# Side-chain swaps in a minibinder against calexcitin-2

The target is calexcitin-2 from Neoptera, possibly a single domain of it.

Target sequence: MNLSCLKSIKLLKSSLKFSLFDSSQRFCNLRGWSGDSEKVEKTRSCLLKVWDGLQSGADKDQDGQVTQDEWCAMWDEFSKNPSAPQEWQTHYMNFMFDLVDTSGDGSIDEAEFCEVCQNNGVPAAEAADAYKRFSKGGTVQVSRDEFAKYWVEFFASEDPLALGNFIFGKTSFN

Starting binder sequence: NNERKKELLDKYMDKLIAAVDAKEDGESSEEEVQEAKDKVMEAGEEIRDYADENGDLEFYREYIKLFQLYPLLVL

Here is the predicted structure of the unmutated complex.
């Protein structure tokens, strides 16, 4: 049996949009962006595009729900054809980059990466090791373009040592 | 084995759904919402530990597909 029997995630359209606005405000508050209306609006717009794309692309029953199986299947499709992402997947990647790029200077440093990883339950020491791996000890500036390359590697590379395998803060698989 | 992996991912999703419910409930205190988030983090740690102990990159990737829901729905 595969994972397709897991529970549905209820993604009601109106409830989801309200939750996304609340989530975008929390992100901005945690980042110290609450006084920067441009960053707040950019975050909200990006998350809305993610959820609008999920609704139009995945909610085939028009019941306001995206199942776990539908969510995973869309990422499996990305893994098979990473040169042709759905538009919302590109917005999601950009949201993840912007989440980590606290300063907004267009690149991710170690402190930014570690802080976000800790907020998602990854220990700081493990996150620091992961950053050093995919940044080649800090010698690579982790721009949006570099992050996008690692993103594709995580989903699509057959190399277990690909640097993209570390962008979510894990450093080893014994 | 596949049965243990399913248990771990099911547990993660159960905790994630509970955290979403607590956040959206209107009846849960901030402390109760944080407790639900902490349980999601604990379930994620169990998955990461299992993947590490077994050298199982593919299982880790399956978890990360689900983990991506956390910042969208809960954080």
């Amino acid at each position: 049996m595969n994972l397709s029997c897991l529970k549905s995630i209820k993604l009601l359209k109106s409830s989801l949009k309200f939750s996304l606005f609340d989530s975008s405000q929390r992100f901005c508050n945690l980042r110290g962006w609450s006084g920067d209306s441009e960053k707040v609006e950019k975050t909200r717009s990006c998350l809305l595009k993610v959820w609008d794309g999920l609704q139009s692309g995945a909610d085939k029953d028009q019941d306001g729900q995206v199942t776990q199986d539908e969510w995973c299947a869309m990422w499996d499709e990305f893994s098979k054809n990473p040169s042709a992402p759905q538009e919302w997947q590109t917005h999601y990647m950009n949201f993840m980059f912007d989440l980590v790029d606290t300063s907004g200077d267009g690149s991710i440093d170690e402190a930014e990466f570690c802080e976000v990883c800790q907020n998602n339950g990854v220990p700081a020491a493990e996150a620091a090791d992961a950053y050093k791996r995919f940044s080649k000890g800090g010698t690579v500036q982790v721009s949006r373009d570099e992050f996008a390359k690692y993103w594709v590697e995580f989903f699509a590379s057959e190399d277990p040592l690909a640097l993209g395998n570390f962008i979510f803060g894990k450093t080893s698989f014994n | 084995n596949n049965e243990r992996k399913k248990e771990l991912l099911d547990k993660y999703m159960d905790k994630l759904i509970a955290a979403v419910d607590a956040k959206e409930d209107g009846e849960s205190s901030e402390e109760e919402v944080q407790e639900a988030k902490d349980k999601v983090m604990e379930a994620g740690e169990e998955i990461r530990d299992y993947a590490d102990e077994n050298g199982d990159l593919e299982f880790y990737r399956e978890y990360i597909k689900l983990f991506q829901l956390y910042p969208l729905l809960v954080l």

All the structures and binding effects here are computed, and none has been measured.

## 1. Y70L

Binder Tyr70, on helix 3, only grazes the target's Asn119 and Asn120. If Y70L were made, binding would probably be untouched. Leu70 packs against Asn120, and binder Arg48 picks up target Val122. The tyrosine apparently contributes little that a smaller nonpolar side chain can't supply. The starting design remains the current lead.

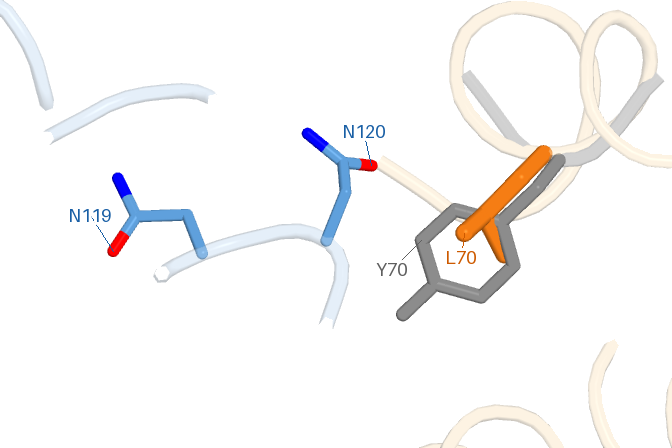
Y70L beside target Asn119 and Asn120, with the old side chain in gray, the new one in orange and target residues in blue. Here and below, any dashes link polar atoms that lie close in one sampled model; some don't hold up in repeat predictions, and the text doesn't count them.

## 2. Q68L

Binder Gln68, also on helix 3, lies against target Trp75 and Tyr92, and its backbone hydrogen-bonds to Tyr92. As far as binding the target goes, Q68L is predicted to be beneficial.

Leu68 keeps those contacts and also reaches target Trp151, Phe155 and Phe168, although binder Met13 loses target Ile9. Burying a polar amide among aromatic rings means giving up its hydrogen bonds to water. Leucine avoids that cost, which probably explains the gain. This mutant becomes the current lead.

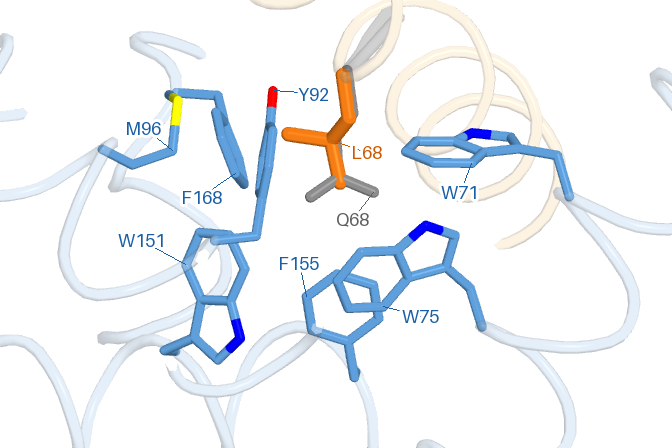
Q68L among target Trp75, Tyr92, Trp151, Phe155 and Phe168.

## 3. A51Q

Binder Ala51, on helix 2, makes only glancing contact with target Lys170. According to the prediction, the A51Q mutant binds no differently from the current lead. Gln51 just brushes target Ser172 and Phe173, so the longer side chain seems to find little to hold. Nearby, binder Arg48 gains a hydrogen bond to the target's Asn120 backbone, while binder Asp52 comes close to the like-charged target Glu126. The swap is dropped.

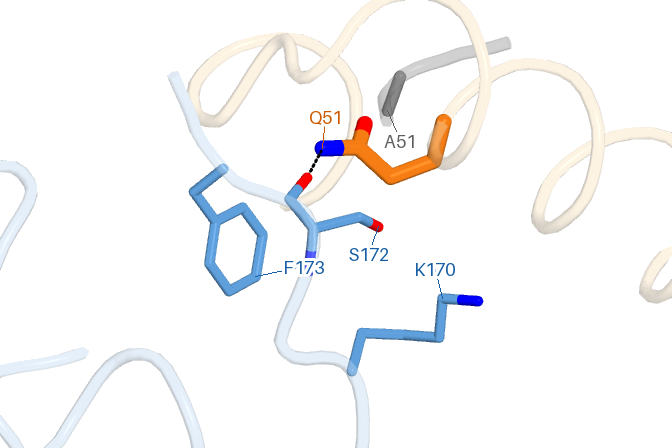
A51Q near target Lys170, Ser172 and Phe173.

## 4. I17L and L57M

Binder Ile17, on helix 1, rests on target Lys7, and Leu57, on helix 3, rests on target Pro160, Asn165 and Phe173. Predicted binding after the two swaps remains comparable. Leu17 adds target Leu11, and Met57 trades Pro160 for Phe154. Both swaps keep a nonpolar side chain of similar size, which is probably why so little changes. Neither is carried forward.

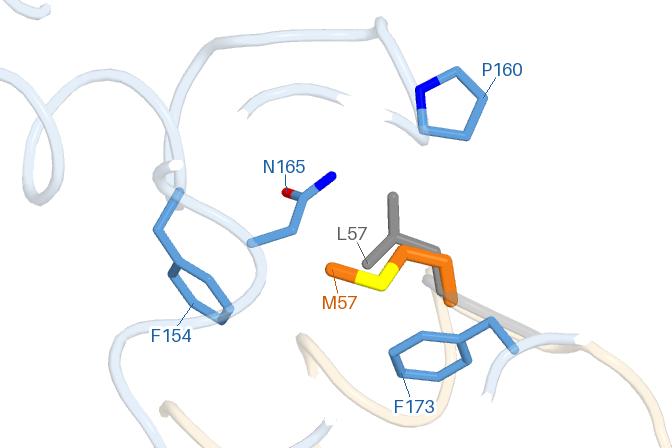
L57M with target Phe154, Pro160, Asn165 and Phe173.

## 5. L72A and L75Q

Binder Leu72, late in helix 3, packs against target Leu20, Val50, Trp71 and Tyr92, while Leu75, the binder's last residue, touches target Phe27. From the model, it seems that L72A with L75Q is inconsequential for binding.

The contacts shift considerably, though. Ala72 now sits by target Ser23 and Leu99, and Gln75 hydrogen-bonds to target Asn119 and the Val116 backbone. Helix 1 also changes partners, losing the salt bridge from binder Asp14 to target Lys7 and gaining one from binder Lys23 to target Asp22. The new contacts may offset the lost packing. The current lead stays.

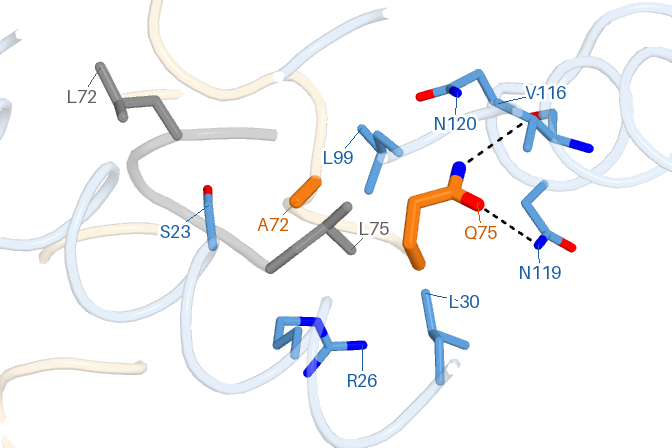
L72A and L75Q near target Ser23, Arg26, Leu99, Val116 and Asn119, with the old binder laid onto the new pose.

## 6. D52N

Binder Asp52, on helix 2, forms a salt bridge with target Lys170 and a hydrogen bond with Ser172. What happens to modelled binding with D52N is that it stays put. Asn52 still packs against Lys170 and hydrogen-bonds to it, and its backbone bonds to target Asn174. A neutral polar group appears to serve as well as the charge, so the current lead keeps Asp52.

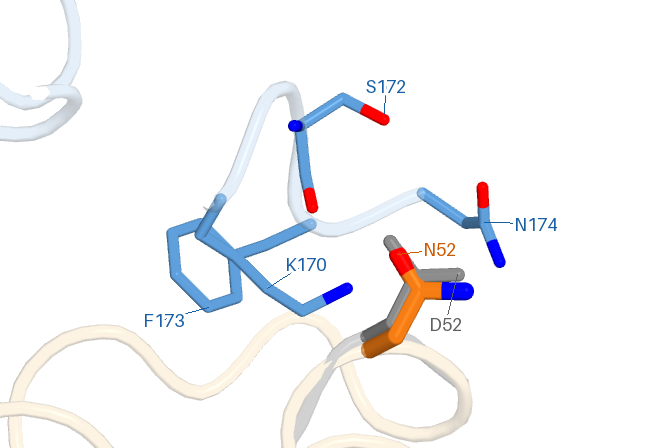
D52N with target Lys170, Ser172, Phe173 and Asn174.

## 7. L75F

Back at the binder's tail, Leu75 lies against target Phe27. If L75F were made, binding would be expected to stay about the same. Phe75 spreads across target Phe27, Leu30 and Leu99, while the salt bridge from binder Asp14 to target Lys7 disappears. The ring suits this nonpolar patch, but a terminal residue may be too mobile to profit from it. The swap isn't kept.

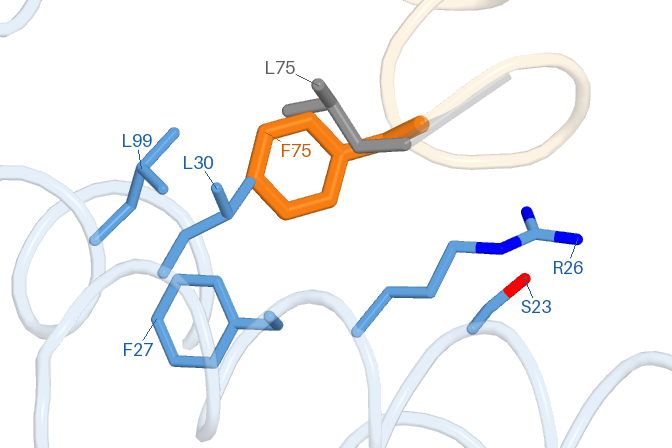
L75F against target Arg26, Phe27, Leu30 and Leu99.

## 8. A51Q and Y60D

Binder Ala51 skims target Lys170, whereas Tyr60, on helix 3, packs against target Phe154, Lys170 and Phe173. As far as predicted binding goes, this pair of swaps is severely detrimental.

The mutant has no reliable pose, so there are no new contacts to read. A51Q alone was neutral in the same background, which points to Y60D. Aspartate probably fails because it removes a broad ring and puts a charge next to the target's phenylalanines. The current lead is unchanged.

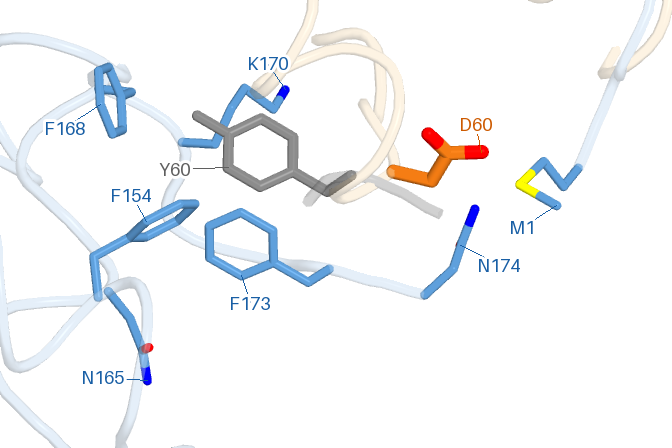
The Y60D site with target Phe154, Phe168, Lys170 and Phe173.

## 9. R48T

Binder Arg48, on helix 2, hydrogen-bonds to the backbone of target Gly121 and leans on Val122. According to the prediction, the R48T mutant binds about as well as the current lead. Thr48 gives up that loop and instead packs against target Lys170, with a hydrogen bond from its own backbone. The arginine's contacts look replaceable, but with nothing gained, Arg48 stays.

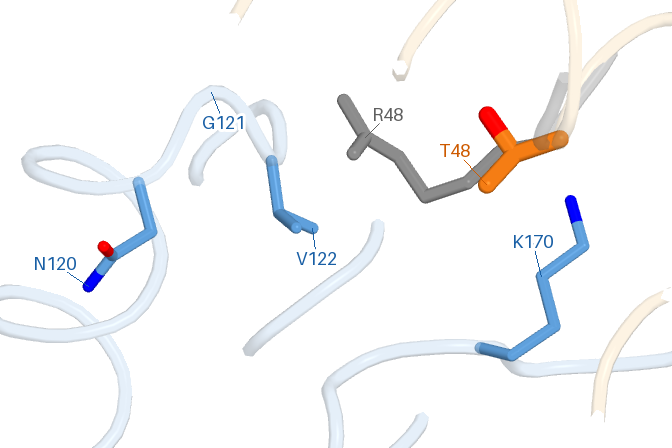
R48T with target Asn120, Gly121, Val122 and Lys170.

## 10. R61D

Binder Arg61, on helix 3, hydrogen-bonds to the backbone of target Glu153, Phe154 and Ser157 and to Asn165, and it also packs against Phe154. Predicted binding after R61D deteriorates sharply, and the model can no longer place the binder with confidence.

Backbone carbonyl oxygens favor a positively charged hydrogen-bond donor. Aspartate is short and cannot donate, and it brings a negative charge toward a stretch that includes target Glu153, Glu158 and Asp159. That mismatch is the likely cause, and the swap is rejected.

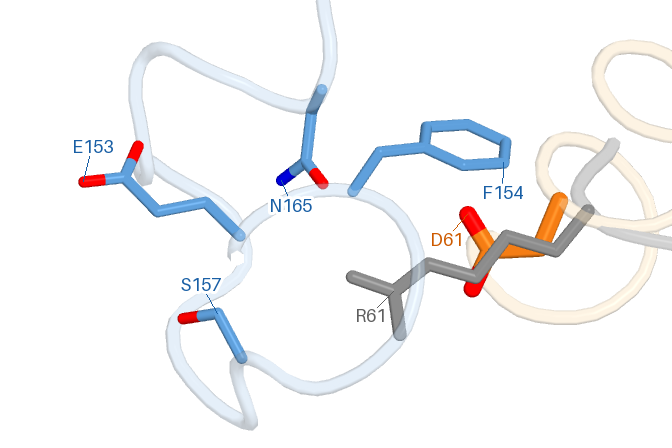
R61D by target Glu153, Phe154, Ser157 and Asn165, with the mutant laid onto the earlier design's pose.

## 11. D21E and K65Y

Binder Asp21, on helix 1, pairs with target Lys10. Binder Lys65, on helix 3, lies on target Trp75 and forms a salt bridge with Asp76. It seems from the prediction that D21E with K65Y makes little difference to binding.

Glu21 holds no steady contact. Tyr65 packs against target Cys72, Trp75, Asp76 and Phe155 and hydrogen-bonds to Ser79. That extra packing may balance the lost salt bridges, which include binder Asp14 to target Lys7. Both swaps are dropped.

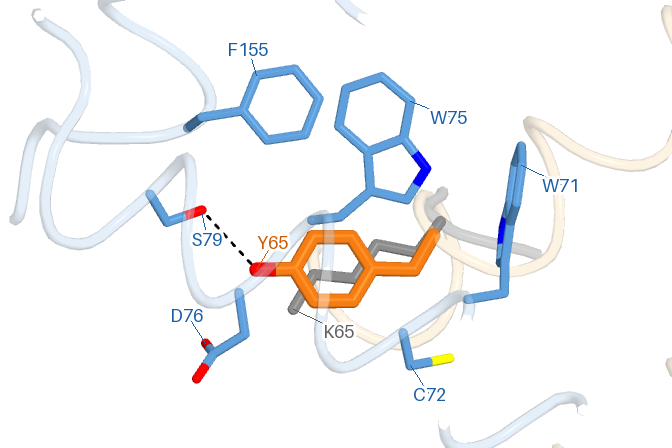
K65Y with target Trp71, Cys72, Trp75, Asp76, Ser79 and Phe155.

## 12. L68N

Binder Leu68 sits among target Trp75, Tyr92, Trp151, Phe155 and Phe168. What happens to computed binding with L68N is that it goes down. Of those partners, Asn68 keeps only Tyr92, and binder Leu72 also loses target Leu20. Asparagine is close to leucine in shape but polar, so, as with the original glutamine, an amide seems a poorer match for this aromatic pocket. Leu68 stays.

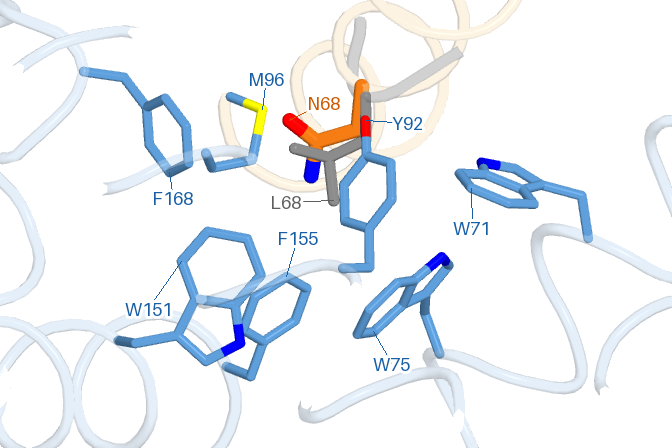
L68N among target Trp75, Tyr92, Trp151, Phe155 and Phe168.

## 13. R61K and P71K

Binder Arg61 bonds to target Asn165 and the backbone of Glu153, Phe154 and Ser157, and Pro71, in helix 3, touches target Phe95 and Met96. If R61K and P71K were made together, binding would probably be improved.

Lys61 keeps the arginine's contacts apart from Glu153, consistent with this site wanting a long, positive donor. Lys71 leaves the proline's partners and hydrogen-bonds to target Asn120, while binder Leu75 gains target Phe95. Removing a proline may also let the helix settle more naturally. Neither swap is tested alone, so the credit belongs to the pair, and this mutant becomes the current lead.

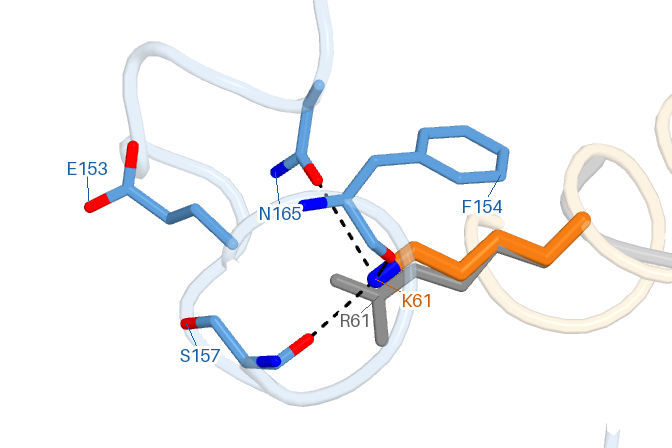
R61K with target Glu153, Phe154, Ser157 and Asn165.

## 14. R48K and I64T

Binder Arg48 contacts target Gly121 and Val122, and Ile64, on helix 3, packs against target Phe154 and Phe168. As far as binding goes, the combination is predicted to be neutral. Lys48 moves over to target Lys170, much as threonine did. Thr64 still touches both phenylalanines, perhaps because it retains isoleucine's branched shape, and binder Leu68 regains target Phe155, which it had lost in the current lead. Neither swap is kept.

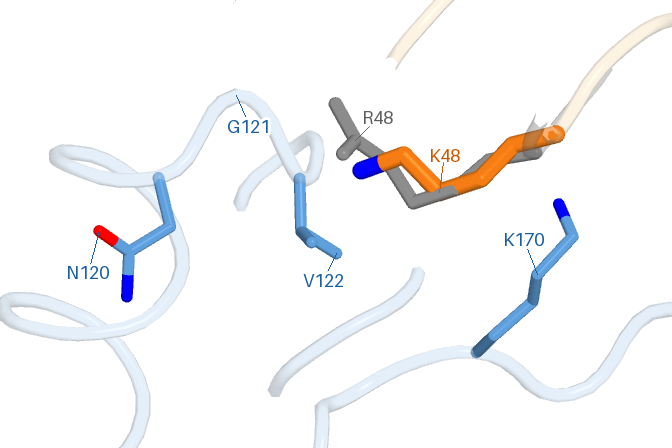
R48K with target Asn120, Gly121, Val122 and Lys170.

## 15. L75S

In the current lead, binder Leu75 packs against target Phe27, Phe95 and Leu99. According to the prediction, the L75S mutant binds much the same. Ser75 leaves that patch and scarcely reaches target Ser23, while binder Asp10 gains a salt bridge to target Lys7. With phenylalanine, serine and, in a double mutant, glutamine all tolerated, the last residue probably contributes little. Leu75 stays.

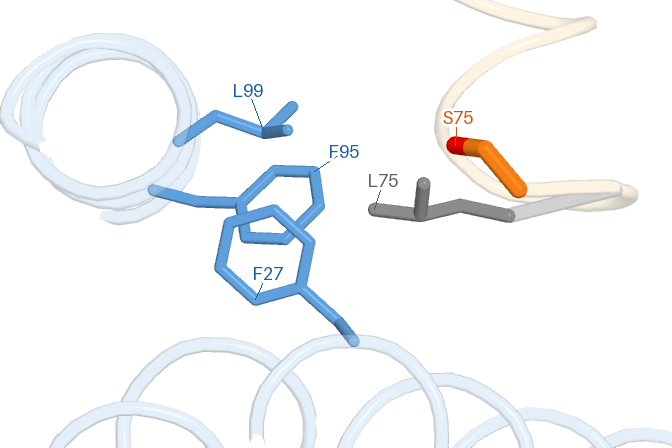
L75S near target Phe27, Phe95 and Leu99.

## 16. K71L

Binder Lys71 hydrogen-bonds to target Asn120. Modelled binding after K71L remains comparable. Leu71 gives up that bond and packs against target Met96 instead, so the position seems to accept either a polar or a nonpolar partner. The bond to Asn120 therefore looks dispensable, though the current lead keeps Lys71.

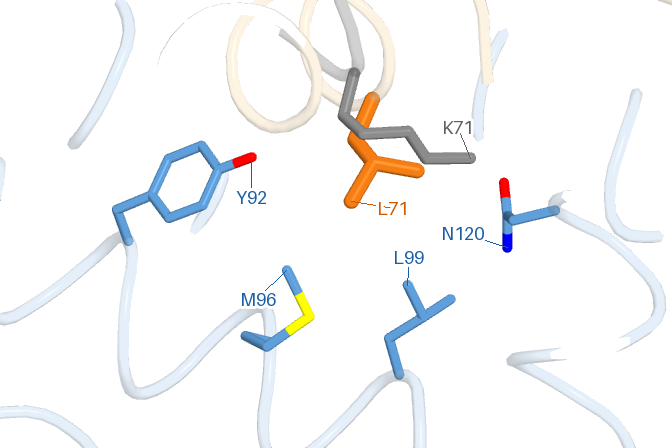
K71L with target Tyr92, Met96, Leu99 and Asn120.

## 17. R48T and D52M

Binder Arg48 reaches target Gly121 and Val122, and binder Asp52 forms its salt bridge with target Lys170. It seems that R48T with D52M, when placed in the current lead, is inconsequential for predicted binding. Thr48 makes only faint contact with Lys170, while Met52 lies across target Lys170, Ser172 and Phe173. Packing may stand in for the polar contacts here. The swaps are not carried forward.

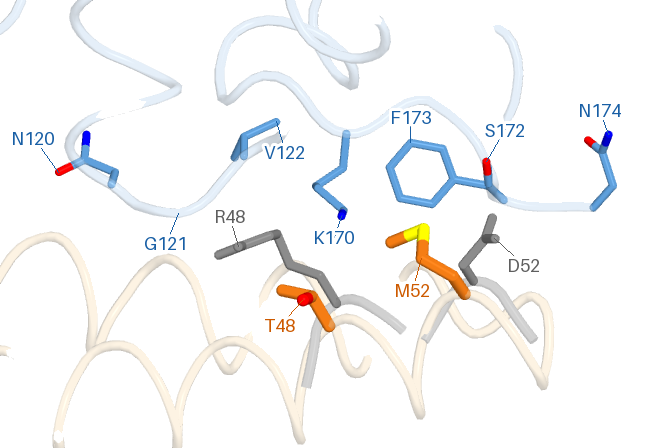
D52M and R48T with target Gly121, Val122, Lys170, Ser172 and Phe173.

## The best design and what the target wants

The best design is mutant 13, which carries R61K, Q68L and P71K. It is predicted to bind far better than the starting design, with a confidently modelled interface.

Final binder sequence: NNERKKELLDKYMDKLIAAVDAKEDGESSEEEVQEAKDKVMEAGEEIRDYADENGDLEFYKEYIKLFLLYKLLVL

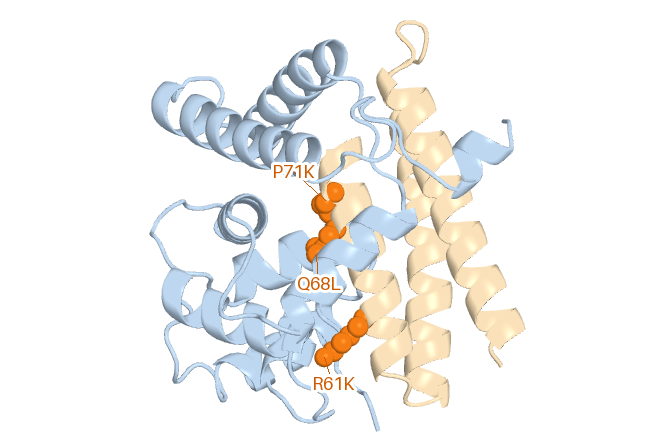
The final complex, with the target in pale blue, the binder in pale orange and the side chains that differ from the start as orange spheres.

The predictions favor a binder whose helix 3 carries the interface. Binder position 68 wants a nonpolar side chain such as leucine, lodged among target Trp75, Tyr92, Met96, Trp151 and Phe168. Position 61 wants a long, positive donor, lysine or arginine, for target Asn165 and the backbone of Phe154 and Ser157. Position 60 appears to need a large side chain like its tyrosine against target Phe154 and Phe173. Binder Phe67 and Leu69 also pack against the target's aromatic rings, but neither is varied here.

The models are more forgiving at binder positions 48, 51, 52, 70 and 75, and position 71 takes lysine or leucine about equally well. Added contacts at these sites bring no predicted gain. What the predictions say to avoid is aspartate at 61, very likely aspartate at 60, and a polar amide in the aromatic pocket at 68.